Side-chain replacements in a minibinder against a phosphatase-like domain

The target is the beta-lactamase hydrolase-like protein phosphatase-like domain-containing protein from Pseudomonadota.

Target sequence: MTALLELTDTLSMAGQIQPADVAQLAAAGYETIICNRPDDEEPHQPSMDSIEEACAEAGVTFVRYPVTALTFPGDDLAAMDDAMNSGKKTLAYCRSGARSTNLWVATLAGEERQAAAVRAQQLGIPLSFVMQLG

Starting binder sequence: MSGKRRRKLIALYRLARYLSNSHKAVYELLRAWVEGKMELNEQTIADLEDLFNDMRIYIDEYERILKELS

The two are predicted to dock like this:
């Protein structure tokens, strides 16, 4: 299973997960899985449909919010704020975790955004997309 | 200059800025590794790959808009 990077007490982030990982995440207490990766970015990439199916079987809520370099931060950042910052144990994933981390920082403002940016930097995650938010 | 042409030039400016941001992130990751402040591991490699993919996306869009201006 892909390594998890803890962003907050309830939010972790990861690179691409597999359908088989979902049962382990559910057993670890994850209630929500967010996909920030469009289908078909790479050969052999699991579809969002296959991850959603595994989530349904495990009783985990699945949230679709794919973004690319041209579409960041998407068109409903309030929905990402609700999903990422709900207090439920949540995993967000994309290819490497960087888009999901940038989205998380983008959901916050003021001092909270600054603290989130520091956390991302401590984890070595590049914040190239957050800089688009002028 | 026409409004359509001006909008395309502004789009090129924004894409150039996005490209610059991605490349700066590449430099900062590699600098941190050179300075011994982070390990060059599988996560760092994936992050570099993502940044270069992003740069490719910005370059392709930049070239598309340039062709529309010529």
């Amino acid at each position: 299973m892909t390594a998890l990077l803890e962003l907050t007490d309830t939010l972790s982030m990861a690179g691409q997960i597999q359908p088989a990982d979902v049962a382990q995440l559910a057993a670890a207490g994850y209630e929500t899985i967010i996909c920030n990766r469009p289908d078909d970015e790479e050969p052999h990439q699991p579809s969002m449909d296959s991850i959603e199916e595994a989530c349904a079987e495990a009783g985990v809520t699945f949230v679709r919010y794919p973004v690319t370099a041209l579409t960041f931060p998407g068109d409903d950042l309030a929905a990402m704020d609700d999903a990422m910052n709900s207090g439920k144990k949540t995993l967000a994933y994309c290819r490497s975790g960087a888009r999901s981390t940038n989205l998380w920082v983008a959901t916050l403002a003021g001092e909270e955004r600054q603290a989130a940016a520091v956390r991302a930097q401590q984890l070595g995650i590049p914040l190239s997309f957050v800089m688009q938010l002028g | 200059m026409s409004g359509k042409r001006r909008r395309k030039l502004i789009a090129l400016y924004r894409l150039a800025r996005y490209l610059s941001n991605s490349h700066k992130a590449v430099y900062e990751l590699l600098r941190a590794w050179v300075e011994g402040k982070m390990e060059l591991n599988e996560q760092t490699i994936a992050d570099l790959e993502d940044l270069f993919n992003d740069m490719r996306i910005y370059i392709d869009e930049y070239e598309r808009i340039l062709k529309e201006l010529s």

All structures and binding changes here are computed predictions, not measurements.

The first design makes D47R/D50N/D54G in binder helix 2, where D47 and D50 hydrogen-bond to target S96, D50 forms a salt bridge with target R95, and D54 rests against target A69 and F129. Scoring suggests far poorer binding than the start, which remains the incumbent. No reliable pose emerges, plausibly because an acidic partner for target R95 disappears as positive charge arrives nearby.

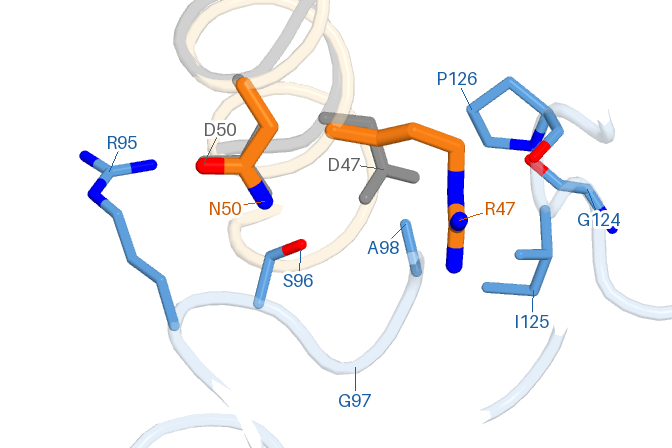
D47R/D50N laid onto the earlier pose near target R95, S96 and P126, with old side chains gray, new ones orange and target residues blue. These views use one predicted model apiece and draw its polar contacts as dashes; the discussion ignores those that don't recur across predictions.

L29E/L51I/Y58W alters two leucines near target P126 and a tyrosine that lies against target A69 and L70, hydrogen-bonding to the A69 backbone and target Q132. One would expect much weaker binding than the incumbent's. The pose is uncertain, but tryptophan lacks the tyrosine hydroxyl, and glutamate may suit a leucine site poorly.

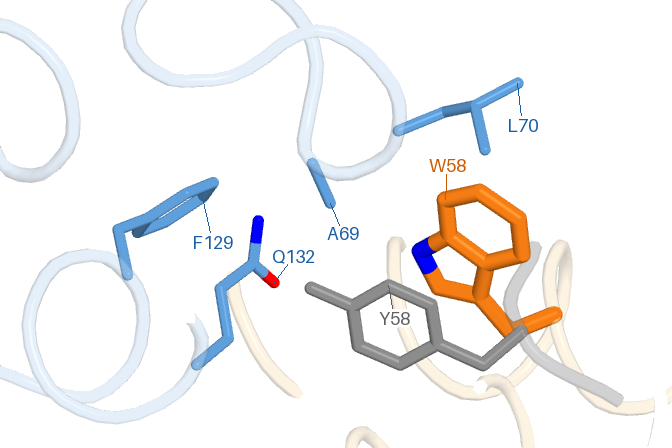
Y58W beside target A69, L70, F129 and Q132.

R17I/I57R replaces an arginine grazing target M131 and Q132 and an isoleucine against target A69 and L70. In predicted binding, this is a large step backward. The binder cannot be placed reliably, perhaps because a charge now faces that nonpolar patch.

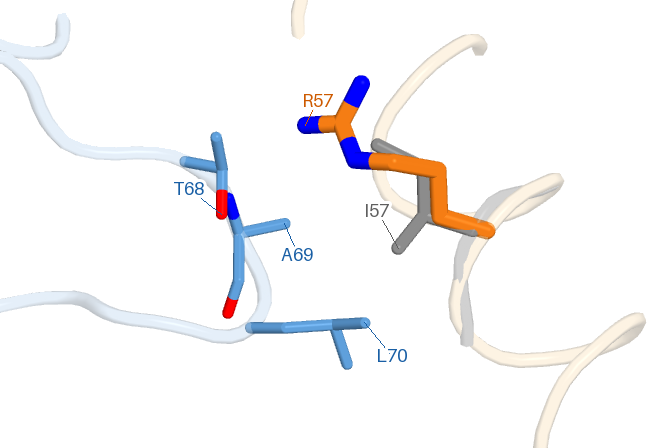
I57R laid onto the earlier pose near target T68, A69 and L70.

A25S changes a helix 1 alanine that skims target P126 and S128. It leaves the modelled hold about as it was, and the incumbent stays. Serine makes the same faint contacts, its hydroxyl apparently finding no partner.

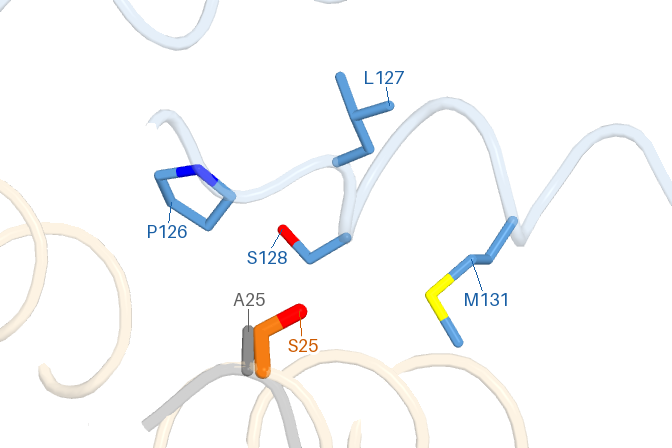
A25S near target P126, L127 and S128.

E49D/L51Y/Y58S alters a salt bridge to target R95, the leucine on target P126 and the tyrosine over target A69 and L70. I would call it a heavy predicted loss. No dependable pose results; shorter side chains may fall short of their partners, while Y51 may crowd the proline.

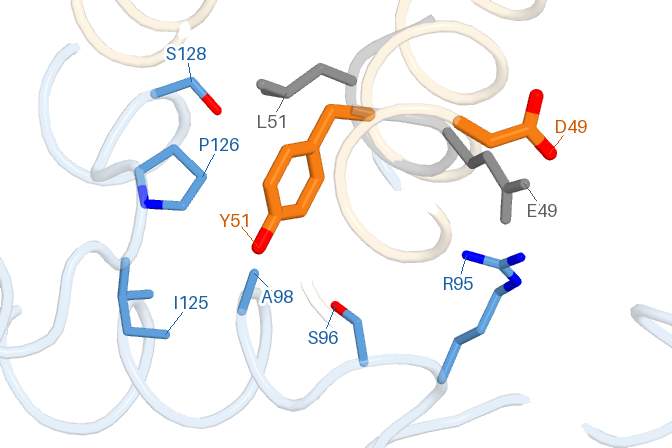
E49D/L51Y laid onto the earlier pose near target R95, S96 and P126.

N21F replaces a helix 1 asparagine resting on target M131. Scoring suggests far poorer binding than the incumbent's. Without a trustworthy pose, one can only infer that this site prefers a small amide to a bulky ring.

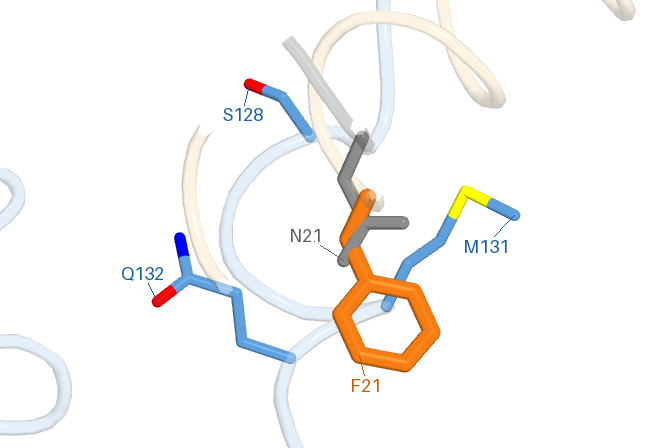
N21F beside target S128, M131 and Q132.

E49I/Y58M/E61L changes the glutamate paired with target R95, the tyrosine over target A69 and L70, and another glutamate touching L70. One would expect this variant to bind much more weakly than the incumbent. Its placement is unresolved, but added hydrophobicity seemingly cannot repay the loss of polar bonds.

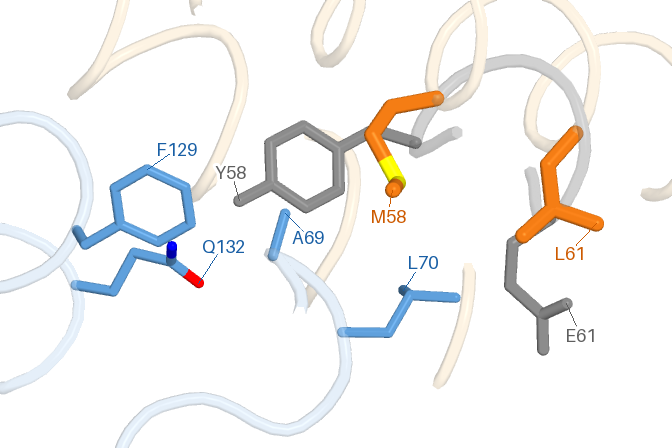
Y58M/E61L near target A69, L70 and Q132.

In S22K/M38Q/D47F, the old serine brushes target S128, the loop methionine has no steady target contact, and the aspartate meets target S96 and P126. In predicted binding this is a large improvement, and the design becomes the incumbent. F47 spreads across target S96, A98, G124, I125 and P126. K22 hydrogen-bonds to target S128 and lies against target F129, while Q38 grazes target G124. Covering a largely nonpolar surface with a ring probably outweighs the aspartate's lost hydrogen bond, although this design does not separate the contributions.

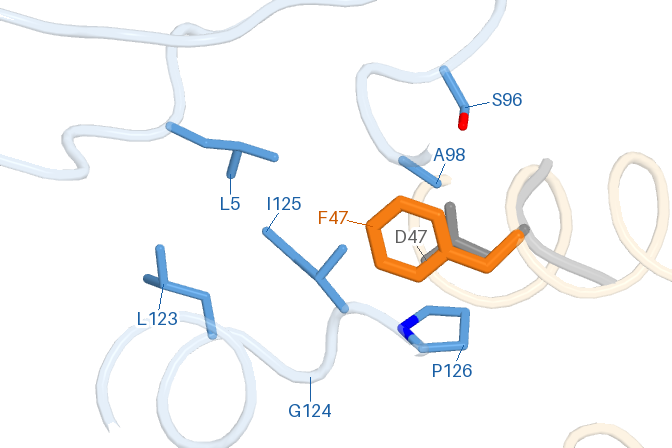
D47F among target S96, A98, G124, I125 and P126.

F47Y/L51V/I57V adds a hydroxyl to that ring and trims the side chains on target P126 and on target A69 and L70. It leaves the computed hold far looser than the incumbent's. No pose is convincing; a buried hydroxyl and thinner packing are both possible causes.

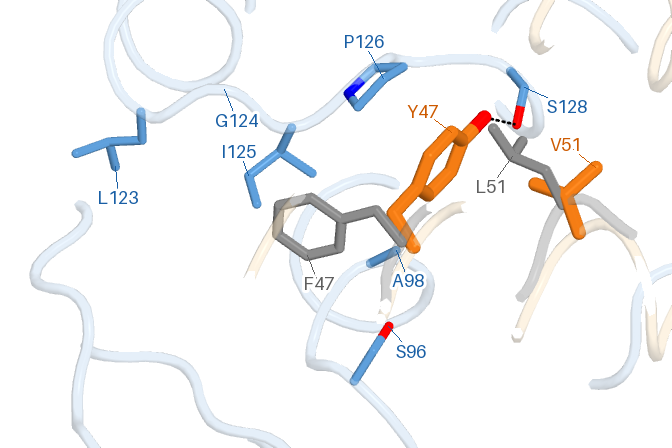
F47Y/L51V near target A98, I125 and P126.

Y18R/A25Y replaces a tyrosine against target Q132 and the alanine just reaching target S128. I would call it a predicted gain, and both replacements enter the incumbent. Y25 lies along target P126, L127 and S128 and hydrogen-bonds to the L127 backbone, while binder N21 gains a bond to the backbone of target S128. R18 only skims target A69 and L70, so the likelier explanation is that tyrosine fills space that alanine and serine leave empty.

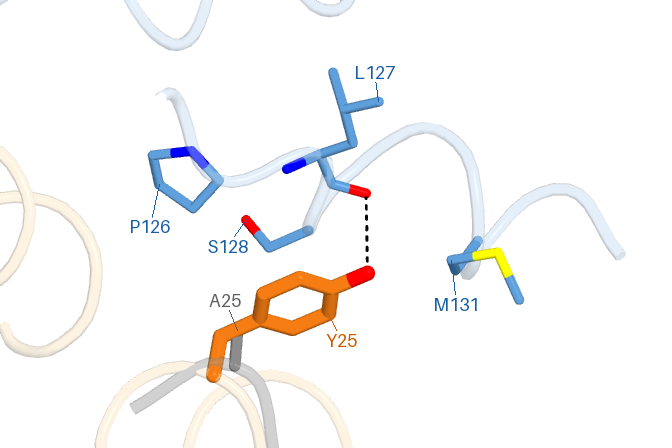
A25Y beside target P126, L127, S128 and M131.

R18M/F47A changes that lightly engaged arginine and the ring covering the target from S96 across to P126. Scoring suggests poorer binding than the incumbent's. M18 engages target Q132, but A47 keeps only target P126, and hydrogen bonds from binder Y25 to target L127 and binder A46 to target R95 vanish. The lost ring packing probably dominates.

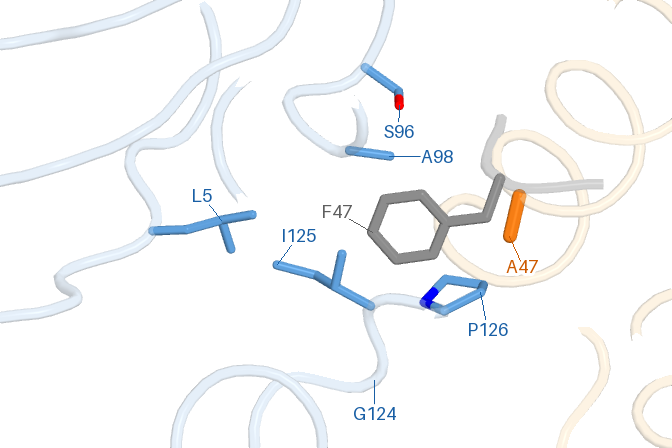
F47A near target S96, A98, I125 and P126.

E61K reverses the charge of the helix 2 residue touching target L70. One would expect much weaker binding than the incumbent's. Lysine still touches L70 and binder Y25 gains target M131, but binder N21, K22 and A46 lose contacts with target S128, F129 and R95, respectively. Local packing does not explain the result; altered electrostatics may shift the binder.

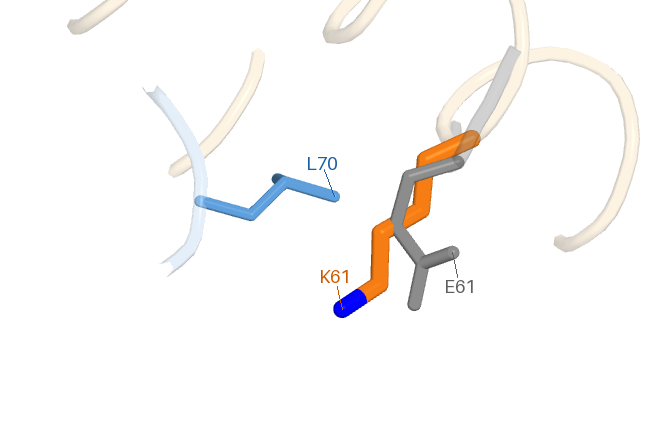
E61K beside target L70.

L30I changes a helix 1 leucine with no steady target contact. It leaves the predicted hold tighter and is carried forward. Isoleucine also stays off the target, yet binder K24 gains a hydrogen bond to the backbone of target L133, F47 reaches target L5, and D50 settles against target R95. A small adjustment in the packing of the binder's helices may be responsible.

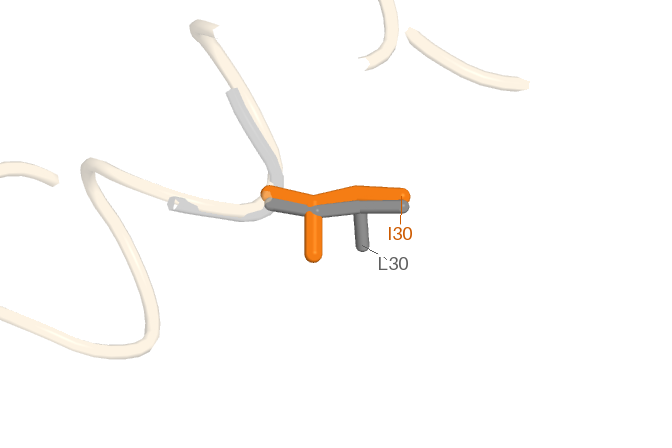
L30I, with no target residue close enough to draw.

F47T/L51F replaces the broadly engaged ring and the leucine that shares target P126 with it. In predicted binding, this is a large step back from the incumbent. No reliable pose is found, and a ring one helical turn away apparently cannot substitute for F47.

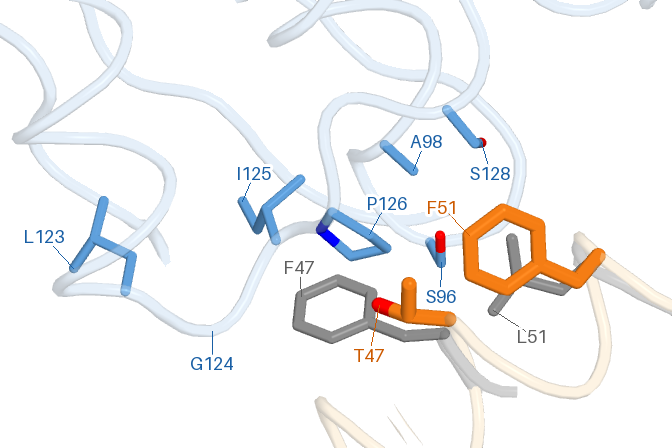
F47T/L51F near target A98, I125, P126 and S128.

F47H changes only the ring covering target L5, S96, A98 and G124 to P126. It leaves the modelled hold far looser. Histidine hydrogen-bonds to target S96 but packs only against target I125 and P126. Binder R18 and Y58 gain contacts with target Q132, while binder N21 and K24 lose bonds to the target backbone. As with aspartate, a polar bond here seems a poor exchange for broad nonpolar contact.

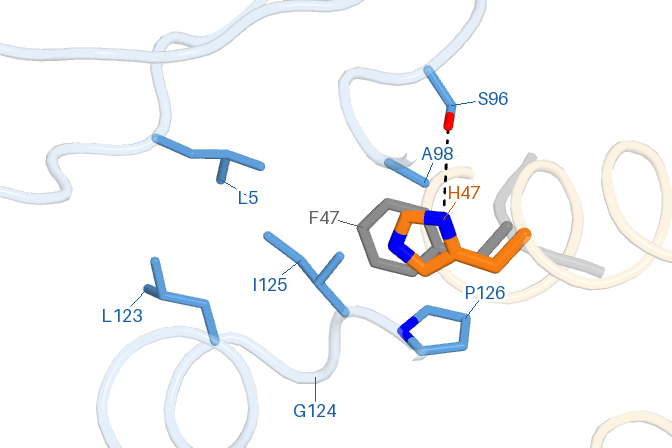
F47H among target L5, S96, A98, I125 and P126.

Y25Q/E49Y/D54Y replaces the tyrosine bonded to the backbones of target L127 and M131, the glutamate paired with target R95, and the aspartate against target A69 and F129. I would call it a severe predicted loss against the incumbent. The pose is undetermined, and lost ring packing, a lost salt bridge or crowding at position 54 could each contribute.

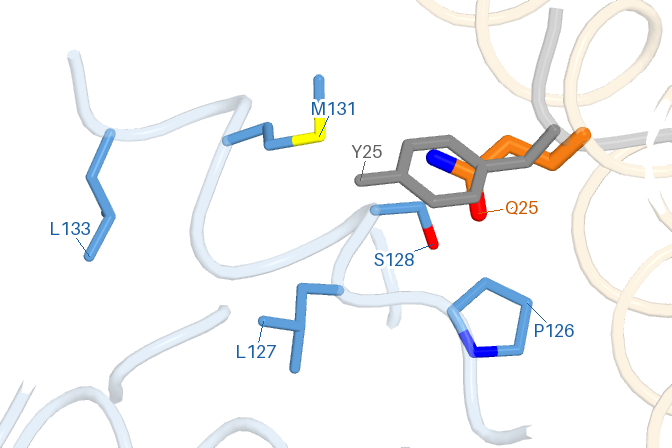
Y25Q near target P126, L127, M131 and L133.

N21F/Y25R replaces that tyrosine and the asparagine now hydrogen-bonded to target Q132 and the backbones of target S128, M131 and L133. Scoring suggests poorer binding, and the incumbent stands. F21 rests on target S128 and M131, and R25 keeps the bond to target L127, but binder K24 and E28 lose hold of target L133. Phenylalanine cannot reproduce the amide's hydrogen bonds, which may help release this end of the target loop.

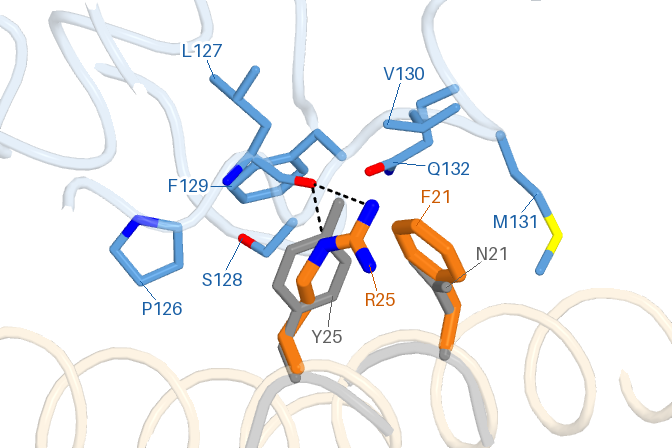
N21F/Y25R beside target L127, S128, M131 and Q132.

The best design overall carries Y18R/S22K/A25Y/L30I/M38Q/D47F and is predicted to bind far better than the start, with a confidently modelled interface.

Final binder sequence: MSGKRRRKLIALYRLARRLSNKHKYVYELIRAWVEGKQELNEQTIAFLEDLFNDMRIYIDEYERILKELS

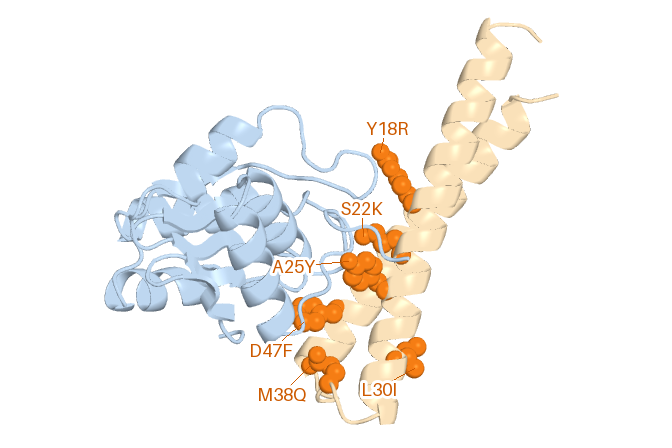
The final complex, with the target pale blue, the binder pale orange and side chains differing from the start as orange spheres.

Against this target, the predictions favor phenylalanine at binder position 47, covering the surface around target A98, I125 and P126. Along helix 1 they favor a small amide at 21, lysines at 22 and 24, and tyrosine at 25, which together pack against the target loop from P126 to L133 and hydrogen-bond to it, largely through its backbone. Isoleucine at 30 appears to help indirectly. On helix 2, the favored arrangement keeps acidic E49 and D50 facing target R95, L51 on target P126, and D54, I57, Y58 and E61 around target A69 and L70.

The clearest things to avoid are histidine at 47, phenylalanine at 21 and lysine at 61, each of which lowers predicted binding on its own. Designs that shrink F47, remove the acids facing target R95, or replace L51, I57 or Y58 are also disfavored, although that evidence comes only from combined replacements.